Student: One asparagine in a loop of our target, a DUF6960 family protein from Eubacteriales, catches my eye. Our binder is a nanobody, numbered sequentially along its chain.

Target: MSYINTWGVYQAFQGIDDDMIDIDDRMNFFGMIPNGKIFECVNAGENLTLRYGDKEFRVNPQLYKVVNEPKYKIGDKVNIISKSKIVKITDINWHIKENTPFYFVQEDGKKSTRRYYESELEKLDEL

Starting nanobody: EVQLQASGGGFVQPGGSLRLSCAASGAIPAHQIMGWFRQAPGKEREFVSAIILTRYGSHYYADSVKGRFTISRDNSKNTVYLQMNSLRAEDTATYYCAWILMPIIEDPQEYWGQGTQVTVSS

Backbone model:
Amino acid sequence: MSYINTWGVYQAFQGIDDDMIDIDDRMNFFGMIPNGKIFECVNAGENLTLRYGDKEFRVNPQLYKVVNEPKYKIGDKVNIISKSKIVKITDINWHIKENTPFYFVQEDGKKSTRRYYESELEKLDEL
Amino acid sequence: EVQLQASGGGFVQPGGSLRLSCAASGAIPAHQIMGWFRQAPGKEREFVSAIILTRYGSHYYADSVKGRFTISRDNSKNTVYLQMNSLRAEDTATYYCAWILMPIIEDPQEYWGQGTQVTVSS
């Protein structure tokens, strides 16, 4: 019913007018390279408010497609199981063919070019 | 699947001009947004310009290039151009063109293609 608290991708398979993104957010949204990213919808009215990390963008719902909630979130510290290495999630993308999230991380101070799937990571719980 | 190829880079003195081309491998989908981005060594990729590929589509420019760069399209060809005038040393980068809202197929890095090098130096 409402898009609030959903997770989704914002994609233009069938075309777009620029008024689908709020004028004040438009250039920032283009510049953050939204292709394939999974956003959290944090508010819903005539427009949606989509969050990605510490940034928010107001957009028309027409191009928003709900996907499965990613297990990990931007800023989470996780362990790369195969490396026994603690890293921080920096990007979350949707894999169209596999219907699953995949992640990029900050590793040794820089953003990785290698993607990680949920099965390759585990939560770092602090007690 | 419509691929994009950037070309037209080169070596130019400060104050000079270059025209970059972004060629699509097939018919450009209606109402899509094509963007120009650049990445200098050791820096993050940054937005330069975008065009909505409609009859009256809007043009967008980063503040750092406004008044110096002009994005355009050739209505008879599958090509978008970036005219770069009054070039400065800080414009030195690899320039990429890409679809802004097209679905990513497998690897976000494959979406960028090879890019074209622009070097502005005395």
């Amino acid at each position: 019913m409402s898009y609030i608290n959903t997770w989704g991708v914002y994609q233009a398979f069938q075309g777009i007018d620029d008024d689908m993104i709020d004028i004040d957010d438009r250039m920032n949204f283009f510049g953050m390279i939204p292709n394939g990213k999974i956003f959290e919808c944090v508010n819903a009215g005539e427009n949606l408010t989509l969050r990605y990390g510490d940034k928010e963008f107001r957009v028309n719902p027409q191009l928003y497609k709900v996907v499965n909630e990613p297990k990990y979130k931007i800023g989470d510290k996780v362990n790369i199981i195969s490396k026994s290495k603690i890293v921080k999630i920096t990007d979350i993308n949707w894999h169209i063919k596999e219907n699953t999230p995949f992640y990029f991380v900050q590793e040794d101070g820089k953003k990785s070019t290698r993607r990680y799937y949920e099965s390759e990571l585990e939560k770092l719980d602090e007690l | 699947e419509v691929q994009l190829q950037a070309s037209g880079g080169g070596f130019v003195q400060p104050g000079g001009s270059l025209r970059l081309s972004c060629a699509a491998s097939g018919a450009i989908p209606a109402h899509q947004i094509m963007g120009w981005f650049r990445q200098a060594p050791g820096k993050e990729r940054e937005f330069v310009s975008a065009i909505i590929l409609t009859r009256y589509g809007s043009h967008y420019y980063a503040d750092s290039v406004k008044g110096r760069f002009t994005i355009s399209r050739d209505n008879s060809k599958n090509t978008v151009y970036l005219q770069m005038n009054s070039l400065r040393a800080e414009d030195t980068a690899t320039y990429y063109c890409a679809w802004i809202l097209m679905p990513i197929i497998e690897d976000p890095q494959e979406y960028w293609g090879q890019g074209t090098q622009v070097t502005v130096s005395s």

What does that asparagine do?

Tutor: Target Asn35 hydrogen-bonds to the backbone of the nanobody's CDR3, while CDR1, CDR2 and the framework meet nearby loops and a helix. Every structure and outcome here is computed, not measured. Each design mutates the template, the best nanobody so far.

Student: What about H31S with L101P? His31 in CDR1 touches target Gly15 and Ile16. Leu101 in CDR3 lies against target Tyr10 and Pro34, with backbone bonds to Ala12 and Asn35.

Tutor: Predicted binding is far weaker, with no reliable pose. Proline cannot donate a backbone hydrogen bond, which may matter, though Ser31 could share the blame.

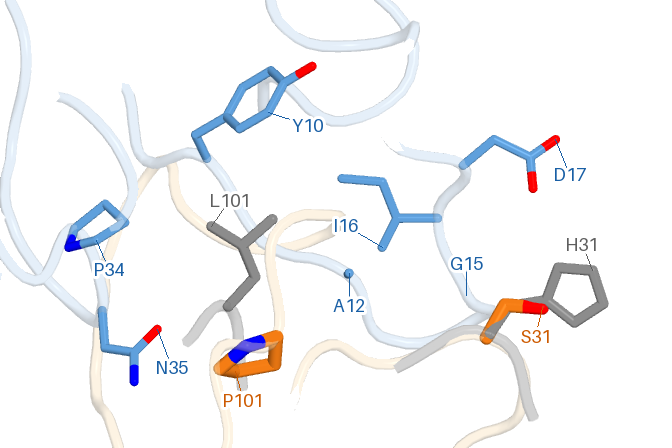
L101P and H31S overlaid on the template's pose near target Tyr10, Ile16 and Asn35, with old side chains gray, new ones orange and target residues blue. These views use one predicted model apiece and draw its polar contacts as dashes; only those that persist from model to model count as bonds in the text.

Student: And L101E with I105T? That replaces the same leucine, plus a CDR3 isoleucine with no lasting contact.

Tutor: It ranks far worse, and the model cannot place it. A charge probably suits the leucine's nonpolar surroundings poorly.

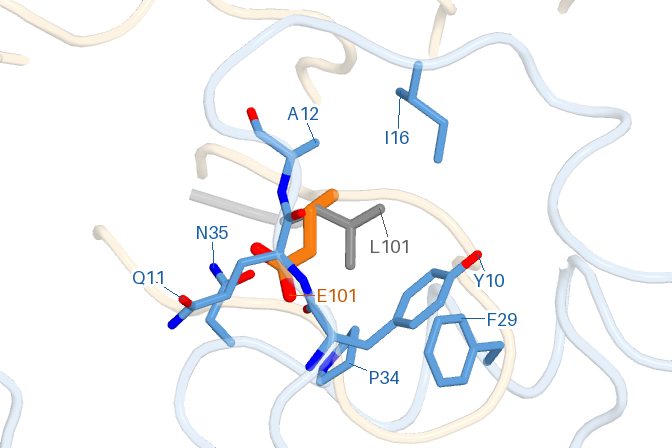
L101E overlaid near target Tyr10, Pro34 and Asn35.

Student: Next, I52V and I105Y? Ile52 in CDR2 rests against target Asp18.

Tutor: Predicted affinity is higher, so this becomes the template. Val52 still meets Asp18, Tyr105 reaches target Ile96, and binder Tyr111 gains a hydrogen bond to Asn35. The added contacts may help, but neither mutation is isolated.

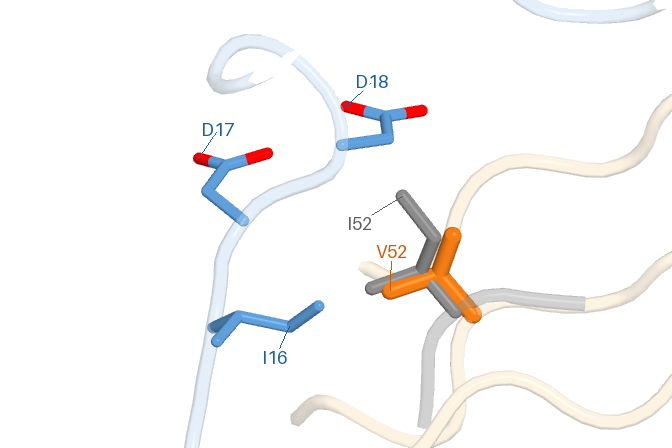
I52V beside target Ile16, Asp17 and Asp18.

Student: How about A30Y with S58Y? Ala30 in CDR1 grazes target Gln14 and Gly15, and Ser58 in CDR2 hydrogen-bonds to Asp18.

Tutor: The design is much less likely to bind, by the model, and its placement is uncertain. Either ring might crowd the interface or displace the serine's bond.

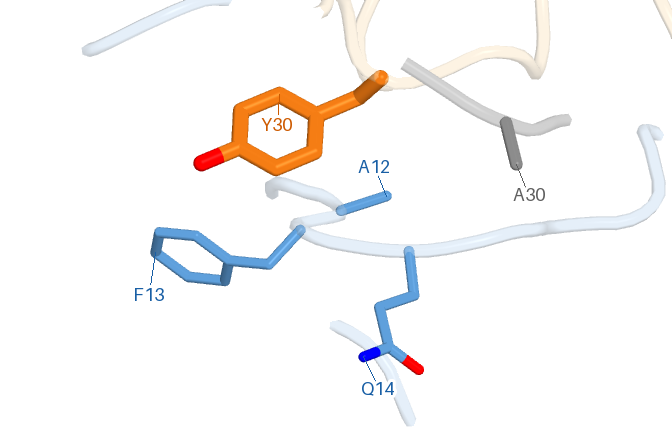
A30Y overlaid near target Ala12, Phe13 and Gln14.

Student: In CDR3, E106N and P108R? Glu106 forms a salt bridge with target Lys97, and Pro108 sits on the target's Phe102 and Phe104.

Tutor: The pair is predicted to weaken binding greatly, leaving no dependable pose. Asparagine cannot keep the salt bridge, and arginine replaces a compact ring with a long, charged chain. Either could be responsible.

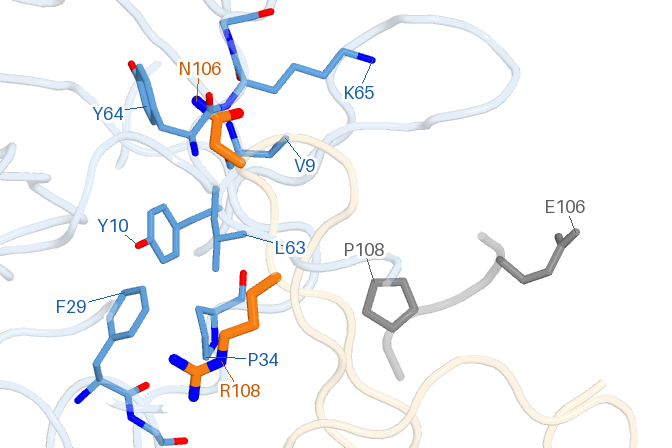
E106N and P108R overlaid near target Tyr10, Phe30 and Leu63.

Student: I33W and W99N? Binder Ile33 in CDR1 contacts target Ile16 and Phe30, while the backbone of Trp99 in CDR3 bonds to Asn35.

Tutor: It ranks much worse, without a settled complex. Tryptophan may be too large at 33, or losing it at 99 may unsettle CDR3.

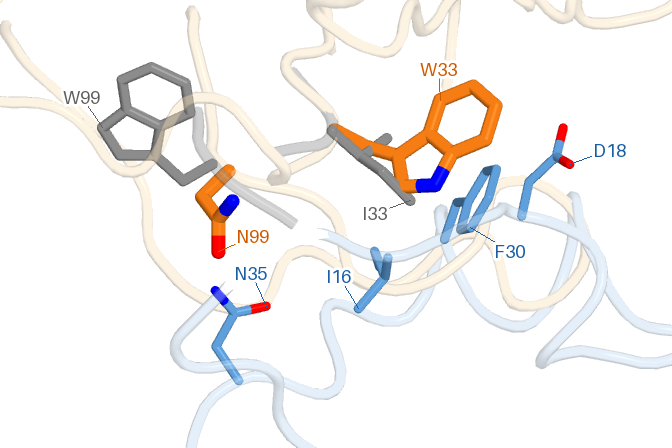
I33W and W99N overlaid near target Ile16, Phe30 and Asn35.

Student: What of V52Y with Y105I? Val52 touches target Asp18, and Tyr105 touches target Ile96.

Tutor: Predicted affinity is far lower, and no clear pose emerges. The starting design accommodates Ile105, so suspicion falls on Tyr52, probably too bulky beside Asp18.

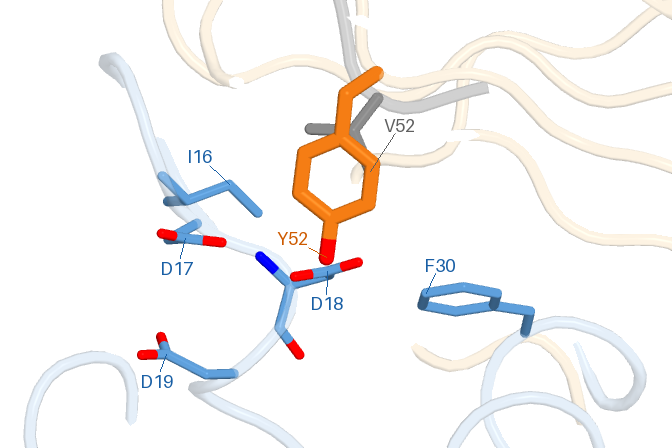
V52Y overlaid near target Ile16, Asp18 and Phe30.

Student: Then I100M and L101M? Ile100 in CDR3 leans on target Phe30 and Pro34, and Leu101 now contacts Tyr10, Ile16 and Pro34.

Tutor: Predicted binding is much weaker, with no trustworthy arrangement. Methionine is nonpolar but flexible, so shape may matter as much as greasiness.

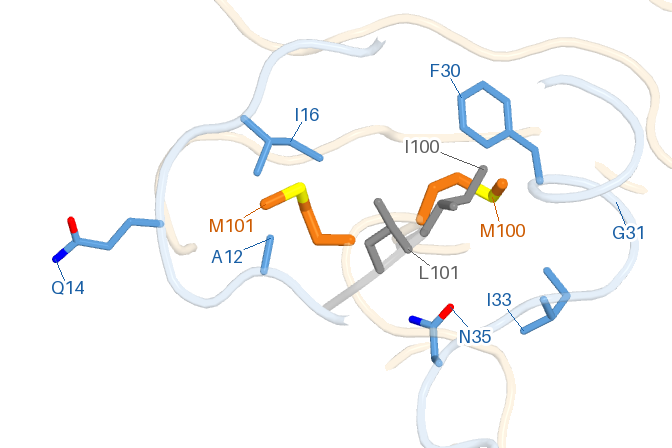
L101M and I100M overlaid near target Ile16, Phe30 and Asn35.

Student: And I100L with P108V, replacing the isoleucine on target Phe30 and the proline on the target's two phenylalanines?

Tutor: By the model, this is far less likely to bind, and its position is unresolved. Moving the isoleucine's branch or opening the proline's ring might reshape CDR3.

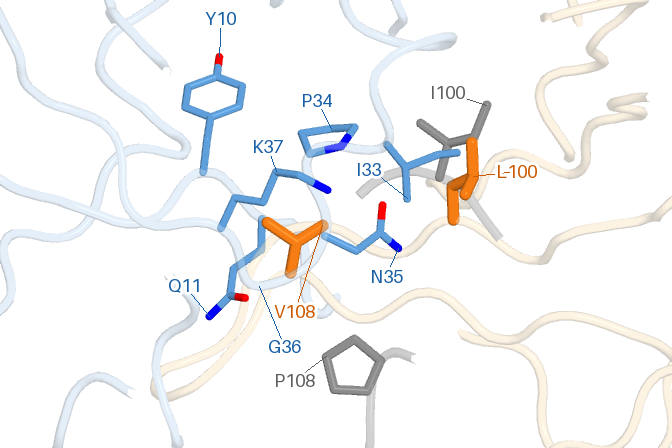
I100L and P108V overlaid near target Ile33, Pro34 and Asn35.

Student: How do L101F and Y105R fare? The leucine lies among target Tyr10, Ile16 and Pro34, and the tyrosine on Ile96.

Tutor: They are predicted to strengthen binding, and both enter the template. Phe101 meets target Tyr10, Ala12, Pro34 and Leu63, though the leucine's backbone bonds are gone. Arg105 has no steady partner. Binder Ile100 regains its backbone bond to Asn35, and Ile104 picks up target Val9 and Gln11 as Pro103 lets go. The ring plausibly fills a nonpolar hollow better, but the credit cannot be separated.

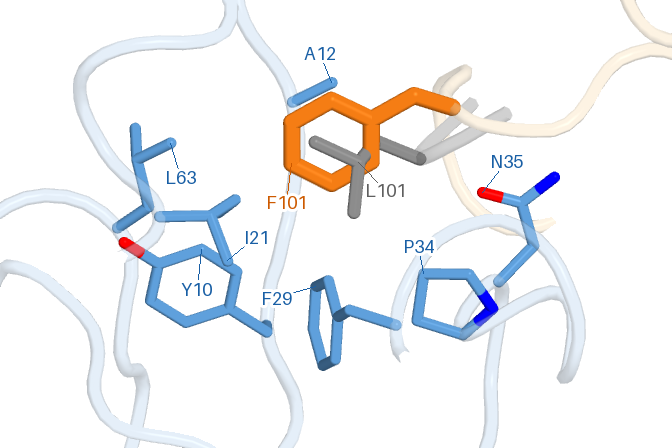
L101F among target Tyr10, Ala12, Pro34 and Leu63.

Student: Next, T54N and I100K? Thr54 in CDR2 brushes target Asp17. Ile100 touches Phe30 and bonds to Asn35.

Tutor: The design ranks far worse and lacks a credible pose. Lysine's charge is probably unwelcome against Phe30.

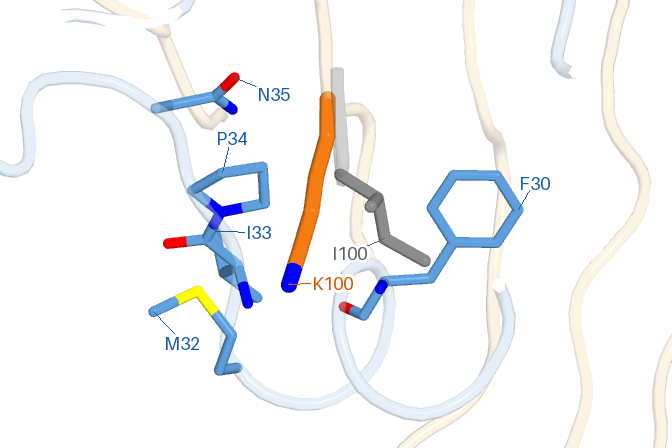
I100K overlaid near target Phe30, Pro34 and Asn35.

Student: D107E with P108T? Asp107 in CDR3 forms a salt bridge with target Arg115, and Pro108 still covers the phenylalanines.

Tutor: Predicted affinity is lower. Neither new residue holds a contact, and binder Ile104 leaves target Val9 and Gly36. Keeping the negative charge does not keep the bridge, so length or loop shape may matter.

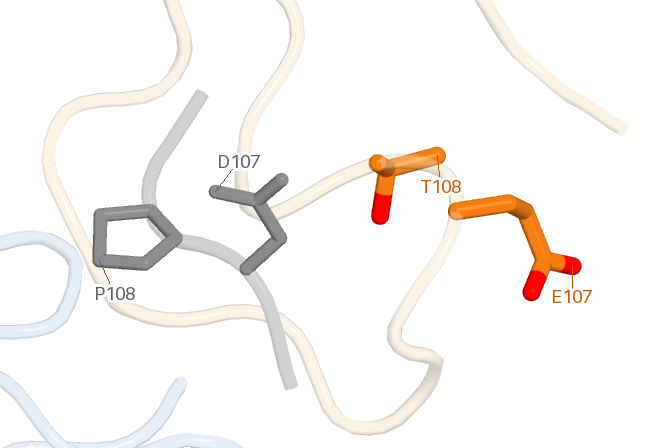
P108T and D107E, with the template overlaid on the new pose and no target residue near enough to draw.

Student: What about T54D and W99F? The threonine skims target Asp17, and the tryptophan's backbone bonds to Asn35.

Tutor: Predicted binding is weaker. Asp54 sits close to the like-charged Asp17, and Phe99 makes no stable contact. The bridge to Arg115 and Phe101's contact with Leu63 also disappear. Repulsion and a shifted CDR3 could both contribute.

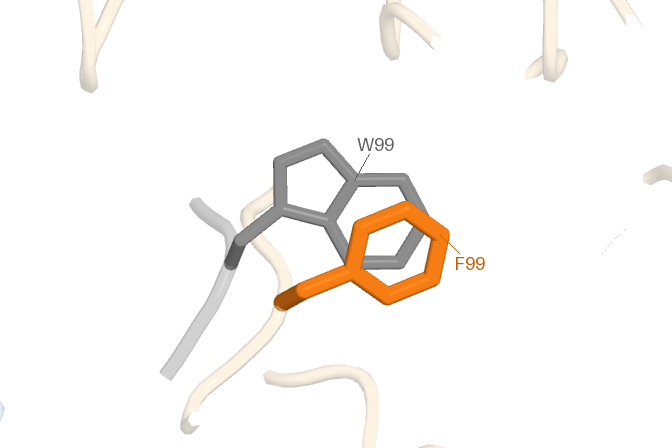
W99F, with no target residue near enough to draw.

Student: F101I and M102F? Phe101 reaches from target Tyr10 to Leu63, and binder Met102 bonds to Asn35 through its backbone.

Tutor: It ranks much worse, with no convincing pose. Isoleucine branches near the backbone and may fit differently from leucine or phenylalanine, or a ring at 102 may intrude.

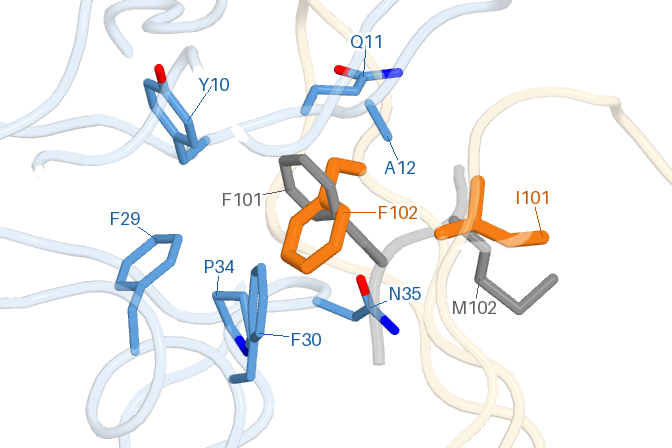
F101I and M102F overlaid near target Tyr10, Pro34 and Asn35.

Student: And P108F with Y111Q? Pro108 touches the target's Phe102 and Phe104, and Tyr111 in CDR3 rests on Asn35.

Tutor: Predicted affinity is about the same, and the template stays. The binder's new Phe108 lies on Asn35, while Gln111 only grazes it and target Ile33. One ring may be standing in for the other.

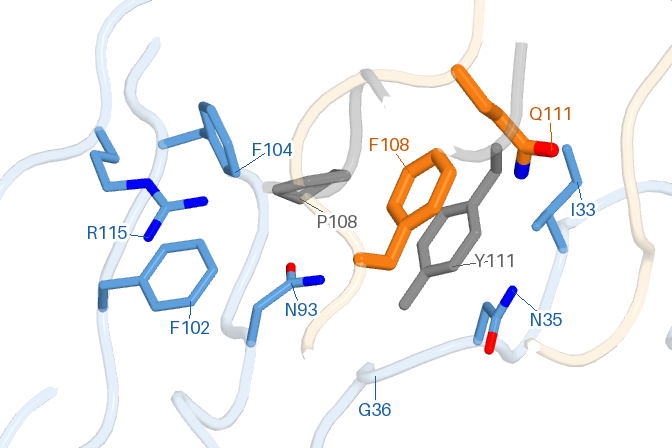
P108F and Y111Q near target Asn35, Phe102 and Phe104.

Student: D107E with Y111S, changing the partners of target Arg115 and Asn35?

Tutor: These are predicted to weaken binding sharply, and the pose becomes unreliable. Glu107 still allows a pose alongside Thr108, which points toward Ser111, perhaps because no ring now covers Asn35.

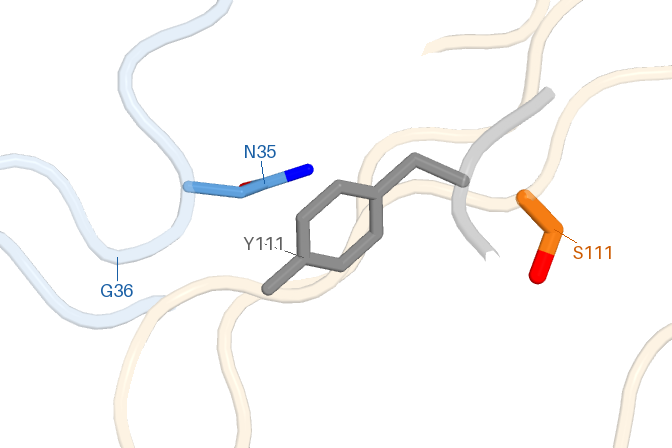
Y111S overlaid near target Asn35 and Gly36.

Student: How about A50Y and F101Y? Ala50 in CDR2 just reaches target Phe30, and Phe101 sits between Tyr10 and Leu63.

Tutor: The model finds it much less likely to bind and cannot dock it with confidence. A ring at 50 may crowd Phe30, or the hydroxyl at 101 may be buried without a partner.

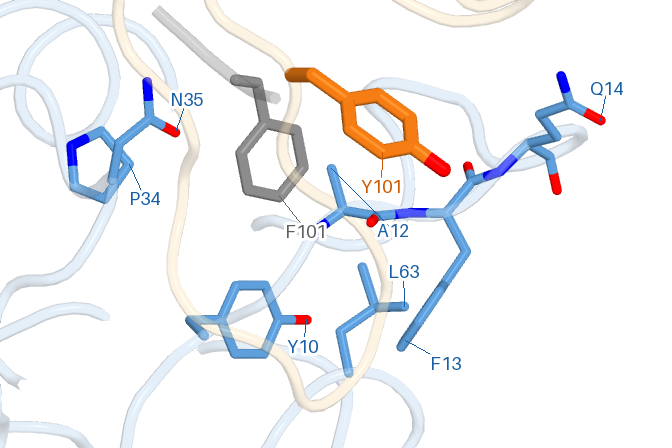
F101Y overlaid near target Tyr10, Pro34 and Leu63.

Student: And A50V with M102Y, at the alanine beside target Phe30 and the methionine bonded to Asn35?

Tutor: Predicted binding is far weaker, with no firm pose. Both positions again gain bulk, so crowding is plausible, though the contacts cannot say where.

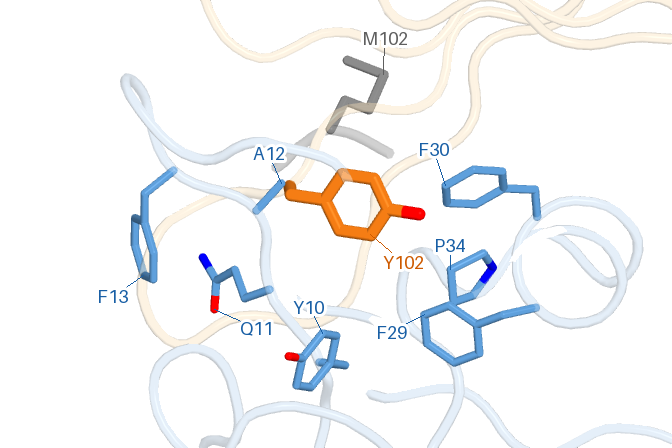
M102Y overlaid near target Tyr10, Phe30 and Pro34.

Student: Which design comes out best?

Tutor: The one carrying I52V, L101F and I105R relative to the start. It ranks better than the starting nanobody, and its predicted interface is confident.

Final nanobody: EVQLQASGGGFVQPGGSLRLSCAASGAIPAHQIMGWFRQAPGKEREFVSAIVLTRYGSHYYADSVKGRFTISRDNSKNTVYLQMNSLRAEDTATYYCAWIFMPIREDPQEYWGQGTQVTVSS

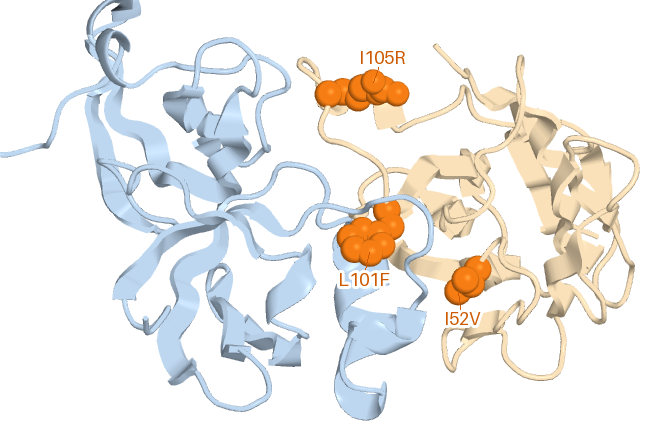
The final complex, with the target pale blue, the binder pale orange and side chains that differ from the start as orange spheres.

Student: So what does this target want?

Tutor: The predictions favor a CDR3 that offers its backbone to target Asn35 through Trp99, Ile100 and Met102, with a ring such as Tyr111 alongside. They favor nonpolar side chains of particular shape: isoleucine at 100 against target Phe30, phenylalanine at 101 between Tyr10 and Leu63, and proline at 108 on the target's phenylalanines, although an aromatic there is tolerated alongside Gln111.

Binder Glu106 and Asp107 supply negative charges for target Lys97 and Arg115. Ser58 and framework Tyr60 hydrogen-bond to target Asp18, and framework Phe37, Phe47 and Trp112 cover the patch around target Gly31 and Ile33, though those framework residues are never varied. Position 105 accepts quite different side chains.

The predictions disfavor charge at 100 or 101, proline at 101, an acid facing target Asp17, and extra bulk at 30, 33, 50, 52, 58 or 102. Since every design changes two positions together, each of these preferences remains an inference.